User: How can a small helical binder cover a surface where greasy side chains lie among charged and polar ones, across both helices and loops? My target is a DUF771 domain-containing protein from Companilactobacillus.

Target sequence: MQMATTLPDEQIEVMIRDEVKRQLEANNYRLIYTDFKQTAKLSGLFDKRLRAVVNDSKFKRMLRTENGGPVYYPRQGEGYKFDYLTFAKFCRDNMERIMNLKIAK

Starting 82-residue minibinder: SDRAVREAEAAFDRMEAQVLEAIEGLPERAQEIVRDFIASQRKHFEKLLREYADMPGAVKLIQQQAVGPLQAVYDLAVRIRQ

Predicted complex (target, then binder):
């Protein structure tokens, strides 16, 4: 079904304005969320080291969203959510300590 | 990384060109709204690239986040016309 030329100009303007508004309101372009698996892959830490990072008591205090950090620590039945750009910068700034963490076998 | 940034910029430019083509023939006010939106998206896209392009995997994510909203507007414009 072709809709071209059947809509009044005012309706087209409203449709376009509404879509742009939806994109602007939904969009915090800085907040690119990734889950645990995606974060492990993108960061290059992989699962075990990322697990060690998020579970380290000093890092946890810095990383958790309750303290203004980039990592949402999940409740039961939930997954991790990472503000990935901020988390990646944290990792670069702390890479020596991260690479020295003990990793579970 | 310079290559990844250039590829992300090219992807943005391509999506922008597609949107601008798709809105041709729509009311001038609708076209103005879309052009203003694209400019805002480009400013944000360029800011994120300046701040984060050297983070692993970041350029691809920034590209996807910037292009997706333009794709949504493109899809609507095409539906209105066709």

Reply: It has to bury the nonpolar patches while leaving polar groups with partners or access to water. Every structure and binding effect here is a computational judgment from a predicted interface, not a measurement.

User: What does the binder mutation A30R do?

Reply: The modelled interaction gets weaker. Alanine sits against target E13 and I16. Arginine adds a salt bridge to E13 and a hydrogen bond to target D9's backbone, but binder P27 and R29 lose their contacts, suggesting that its bulk displaces its neighbours.

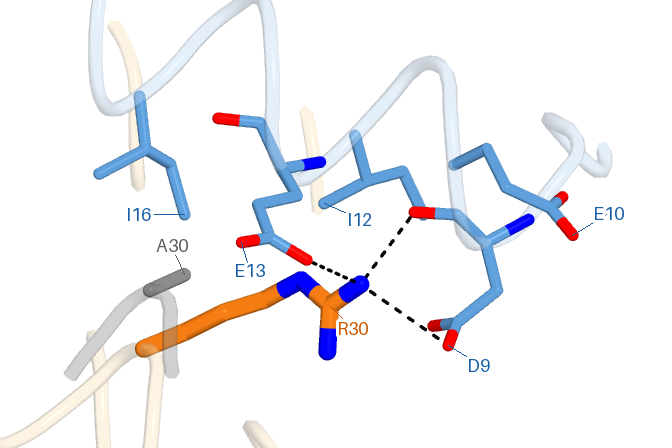
A30R near target D9, E13 and I16, with the old side chain gray, the new one orange and target residues blue. Throughout, dashed lines are the polar contacts of just the one model drawn; the text counts only contacts that most of the models share.

User: And I33T, in helix 2?

Reply: Predicted binding is about the same, so the parent sequence stays. Threonine keeps isoleucine's contact with target I16 and trades R17 for V20, perhaps because it is similarly branched.

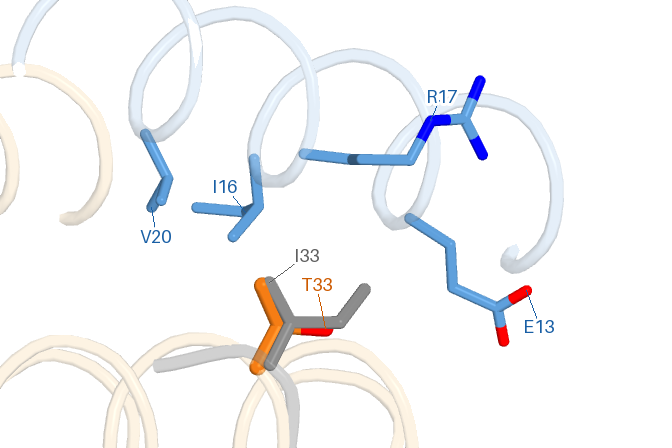
I33T beside target I16, R17 and V20.

User: What about F37Y, L76V and Q82G together?

Reply: The modelled interaction holds level, and none is kept. Tyrosine retains target V20 and L24 but loses Q23, the shorter valine retains E19 but loses M15 and I16, and glycine gives up a marginal touch on M3. The contacts don't explain why these losses are tolerated.

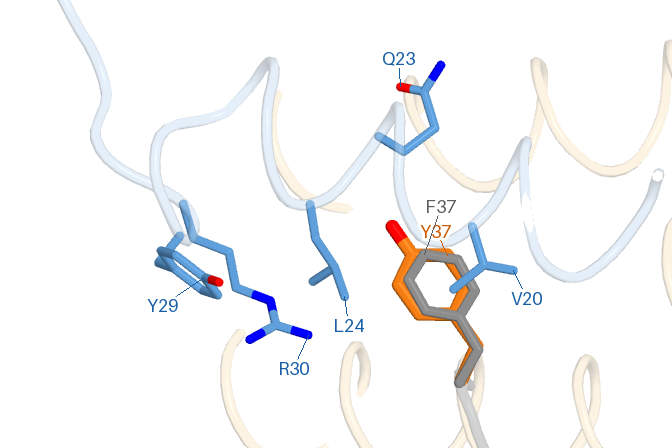
F37Y beside target V20, Q23 and L24.

User: How does a candidate with H44R, E46R and Y52F fare?

Reply: Its modelled interaction is weaker. Binder H44 lies against target Y29 and hydrogen-bonds to its backbone, whereas arginine meets N27 instead. Position 46 has no stable contact either way, and phenylalanine keeps target L85 while adding K89. No single mutation can be blamed.

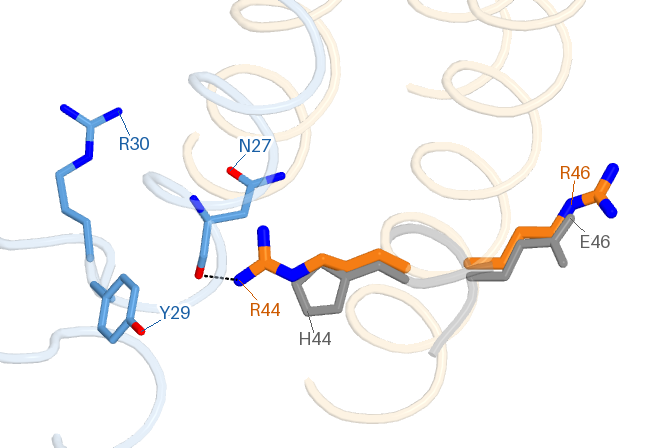
H44R and E46R with target N27, Y29 and R30.

User: And Y74R, in helix 3?

Reply: Predicted binding is essentially unchanged, and the parent sequence stands. Neither side chain engages the target steadily. Binder H44 loses its hydrogen bond to target Y29, so that bond appears dispensable.

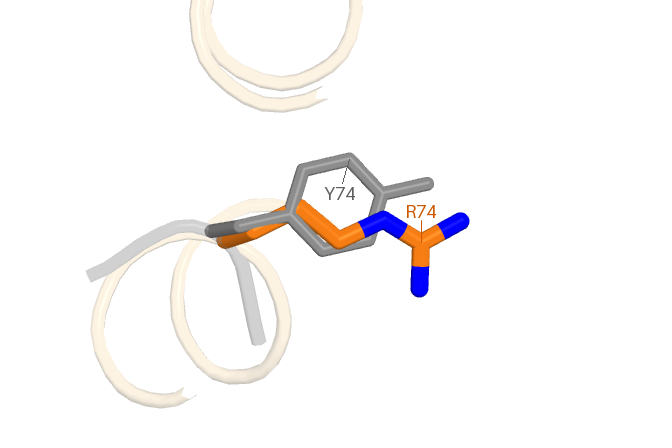
Y74R, with no target residue close enough to draw.

User: What happens with H44W?

Reply: The modelled interaction gets stronger, making this the parent sequence. Where histidine met target Y29, tryptophan rests against R30 and I32 and hydrogen-bonds to R30's backbone. Binder S40 and Q41 also gain hydrogen bonds to target R30. The indole plausibly suits this loop by combining a broad nonpolar face with a hydrogen-bond donor.

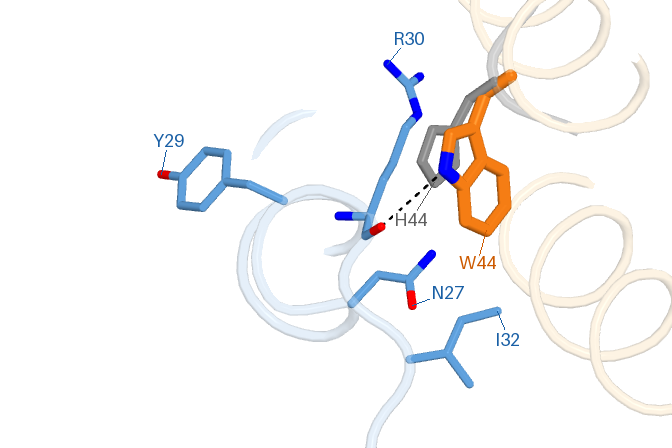
H44W beside target Y29, R30 and I32.

User: What about Y52W, M55V and A58E?

Reply: This candidate's modelled interaction is far weaker. Position 52 leaves target L85 for A88, K89 and R92, the patch methionine covered and valine hardly reaches. Glutamate gains a hydrogen bond to target Y84, but those to R30 disappear. Redistributing bulk here may unseat the binder elsewhere.

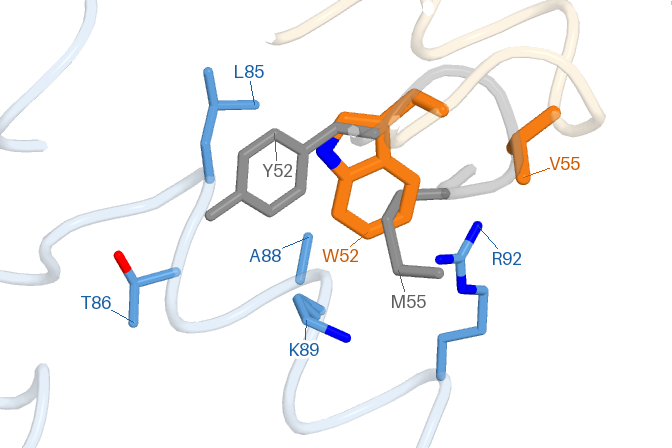
Y52W and M55V near target L85, A88, K89 and R92.

User: And I33V, D54Q and I62R?

Reply: Predicted binding weakens sharply. Valine preserves the contacts with target I16 and R17, but glutamine loses the salt bridge to R92, and arginine abandons L85 to pair with D83. Binder S40 and Q41 also release target R30. The new charge pair apparently cannot offset the combined losses.

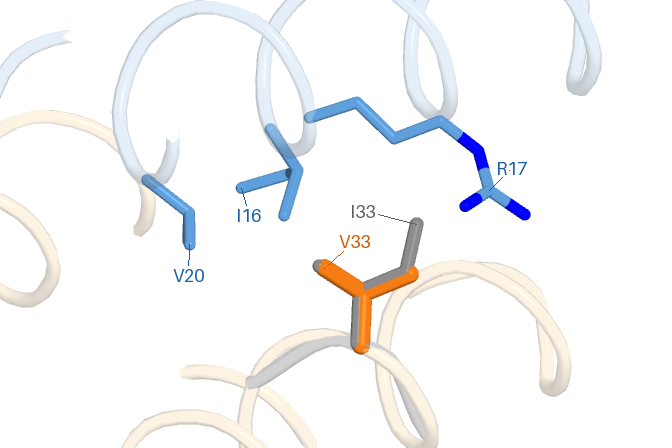
I33V near target I16, R17 and V20, with the old binder laid onto the new pose.

User: What does the loop mutation P56V do?

Reply: It weakens the modelled interaction. Proline's backbone hydrogen-bonds to target Y84, while valine makes no lasting contact, and binder S40 and Q41 lose target R30. Proline's rigid ring probably shapes the loop for that backbone bond.

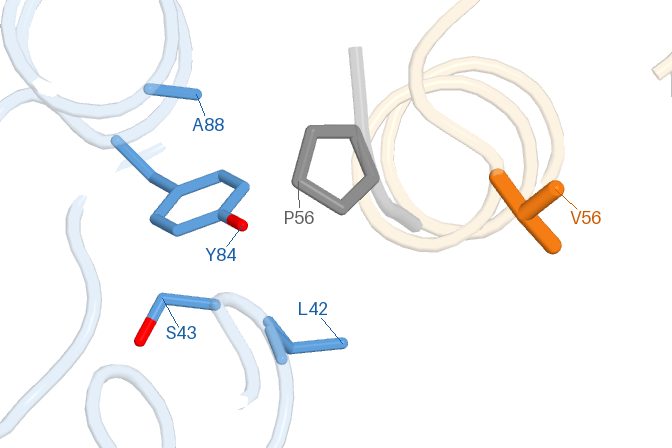
P56V near target L42, S43 and Y84.

User: How about G25W, S40E and I62N?

Reply: The modelled interaction becomes much weaker. Glycine grazed target M3, and tryptophan finds no steady partner. Glutamate loses serine's hydrogen bond to target R30, and asparagine loses isoleucine's contact with L85. A polar group likely suits that leucine poorly, though this candidate doesn't isolate the effect.

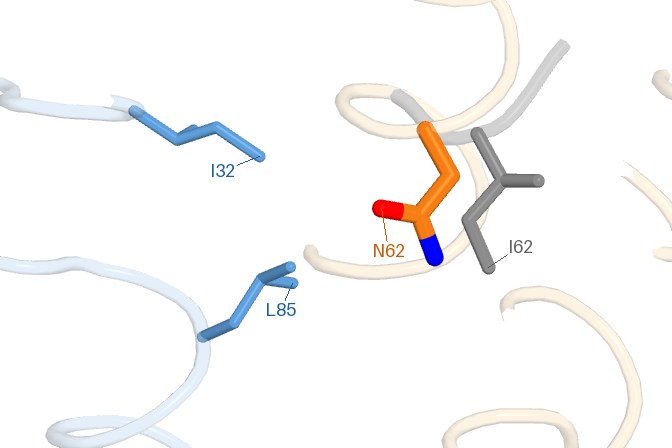
I62N near target I32 and L85.

User: And D54N alone?

Reply: Weaker, the prediction says. Asparagine has nearly aspartate's shape but no charge, so the salt bridge with target R92 fades to a glancing touch. Hydrogen bonds to target R30 also go. The negative charge seems to matter.

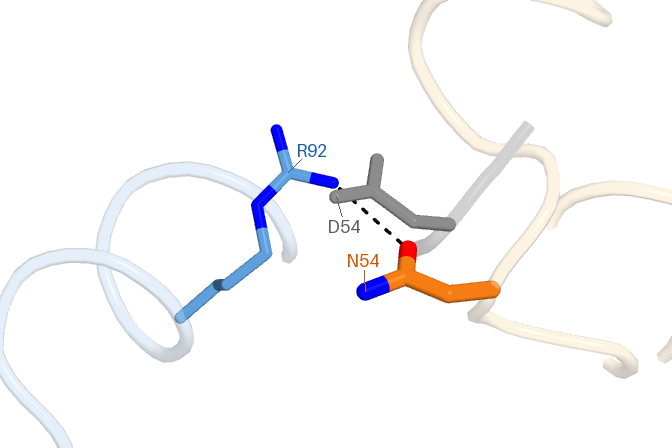
D54N beside target R92.

User: What comes of L26I, S40E and A72H?

Reply: They strengthen the modelled interaction, and all enter the parent sequence. Isoleucine settles against target I16, which leucine only skimmed, and histidine meets Q23 as alanine did. Glutamate loses serine's hydrogen bond to target R30. Better nonpolar fit at I16 is plausible, but the credit belongs to the set.

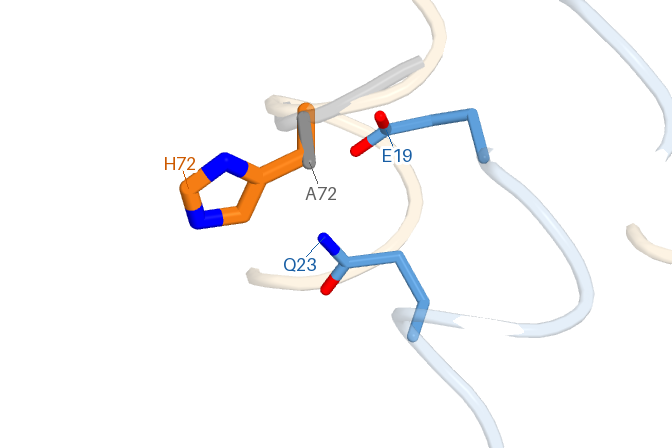
A72H beside target E19 and Q23.

User: What about I33F?

Reply: The modelled interaction weakens. Phenylalanine keeps target R17 but exchanges I16 for E13, and hydrogen bonds to target N27 and R30 vanish. Since the smaller threonine is tolerated, the ring may be too bulky.

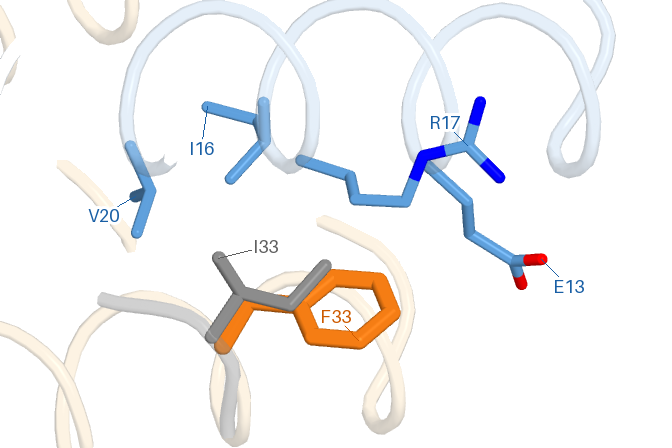
I33F near target E13, I16 and R17.

User: And Q65I, in helix 3?

Reply: Predicted binding is far weaker. Isoleucine still touches target I32 and adds R30, but glutamine's backbone hydrogen bond to N27 is lost, as are the bonds from binder Q41 and W44 to target R30. A branched, nonpolar side chain may disturb this polar junction.

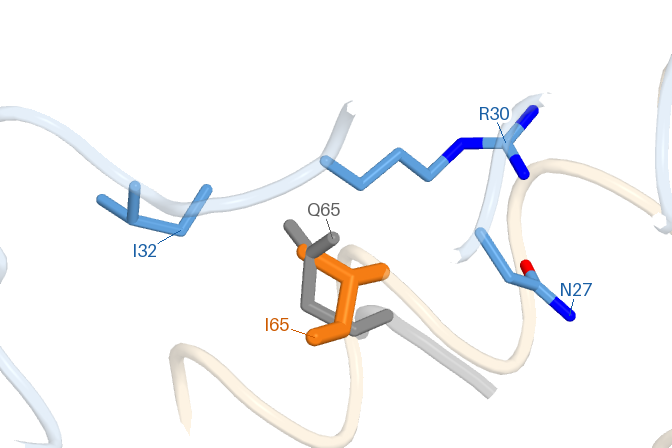
Q65I beside target N27, R30 and I32.

User: How do W44Y, Y52F and H72A fare?

Reply: Together they leave the modelled interaction much weaker. Tyrosine meets target N27 in place of R30 and I32, while positions 52 and 72 keep target L85 and Q23. Binder L48 also loses target L85. Removing tryptophan is a likely contributor, given the result for H44W alone.

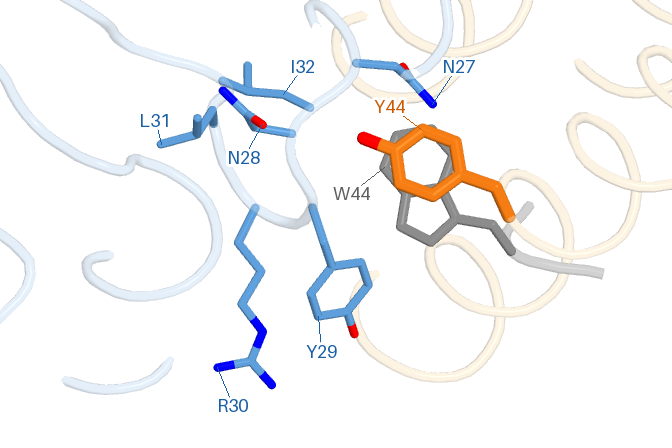
W44Y near target N27, R30 and I32.

User: What does I80V do?

Reply: The modelled interaction stays about level, so isoleucine remains. Valine keeps target I12 and M15 and swaps I16 for L7, apparently an even trade of nonpolar contacts.

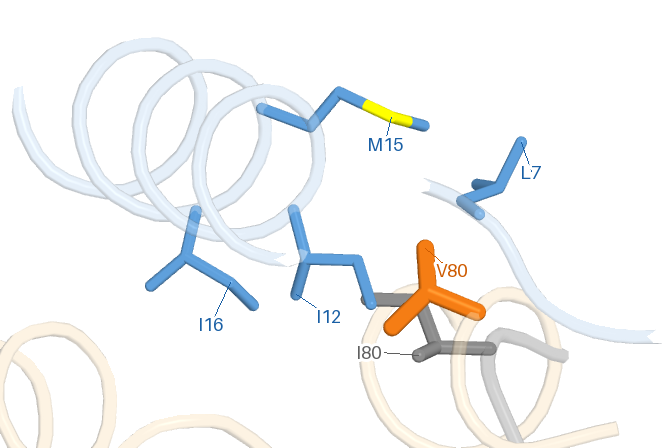
I80V among target L7, I12, M15 and I16.

User: Which design is best overall, and what does this target want?

Reply: The best carries L26I, S40E, H44W and A72H, with a confidently modelled interface and stronger predicted binding than the start.

Final sequence: SDRAVREAEAAFDRMEAQVLEAIEGIPERAQEIVRDFIAEQRKWFEKLLREYADMPGAVKLIQQQAVGPLQHVYDLAVRIRQ

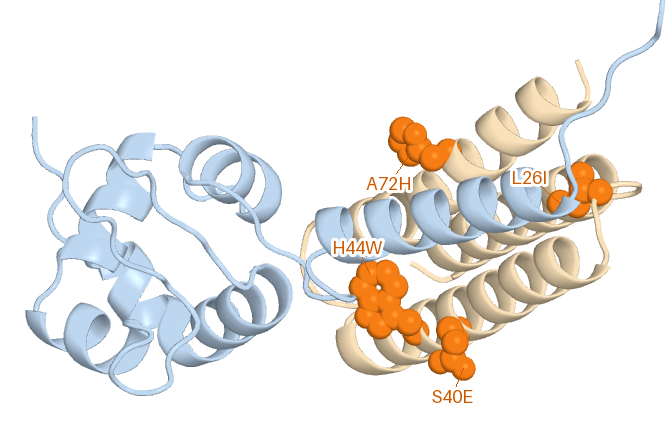
The final complex, with the target pale blue, the binder pale orange and side chains that differ from the start as orange spheres.

The predictions favor nonpolar side chains at binder positions 26, 33, 37, 76 and 80 along the target helix spanning I12 to L24, with some tolerance for smaller or mildly polar replacements. Around target N27, R30 and I32, they favor tryptophan at binder position 44, the clearest individual gain, alongside glutamines at 41 and 65.

Against the target helix spanning Y84 to R92, they favor the binder's negative D54 and rigid P56. Binder Y52, M55 and I62 also look worth keeping, although that evidence comes from combined mutations. The predictions argue against bulky residues at binder positions 30 and 33, isoleucine at 65, and new salt bridges gained at the expense of existing packing.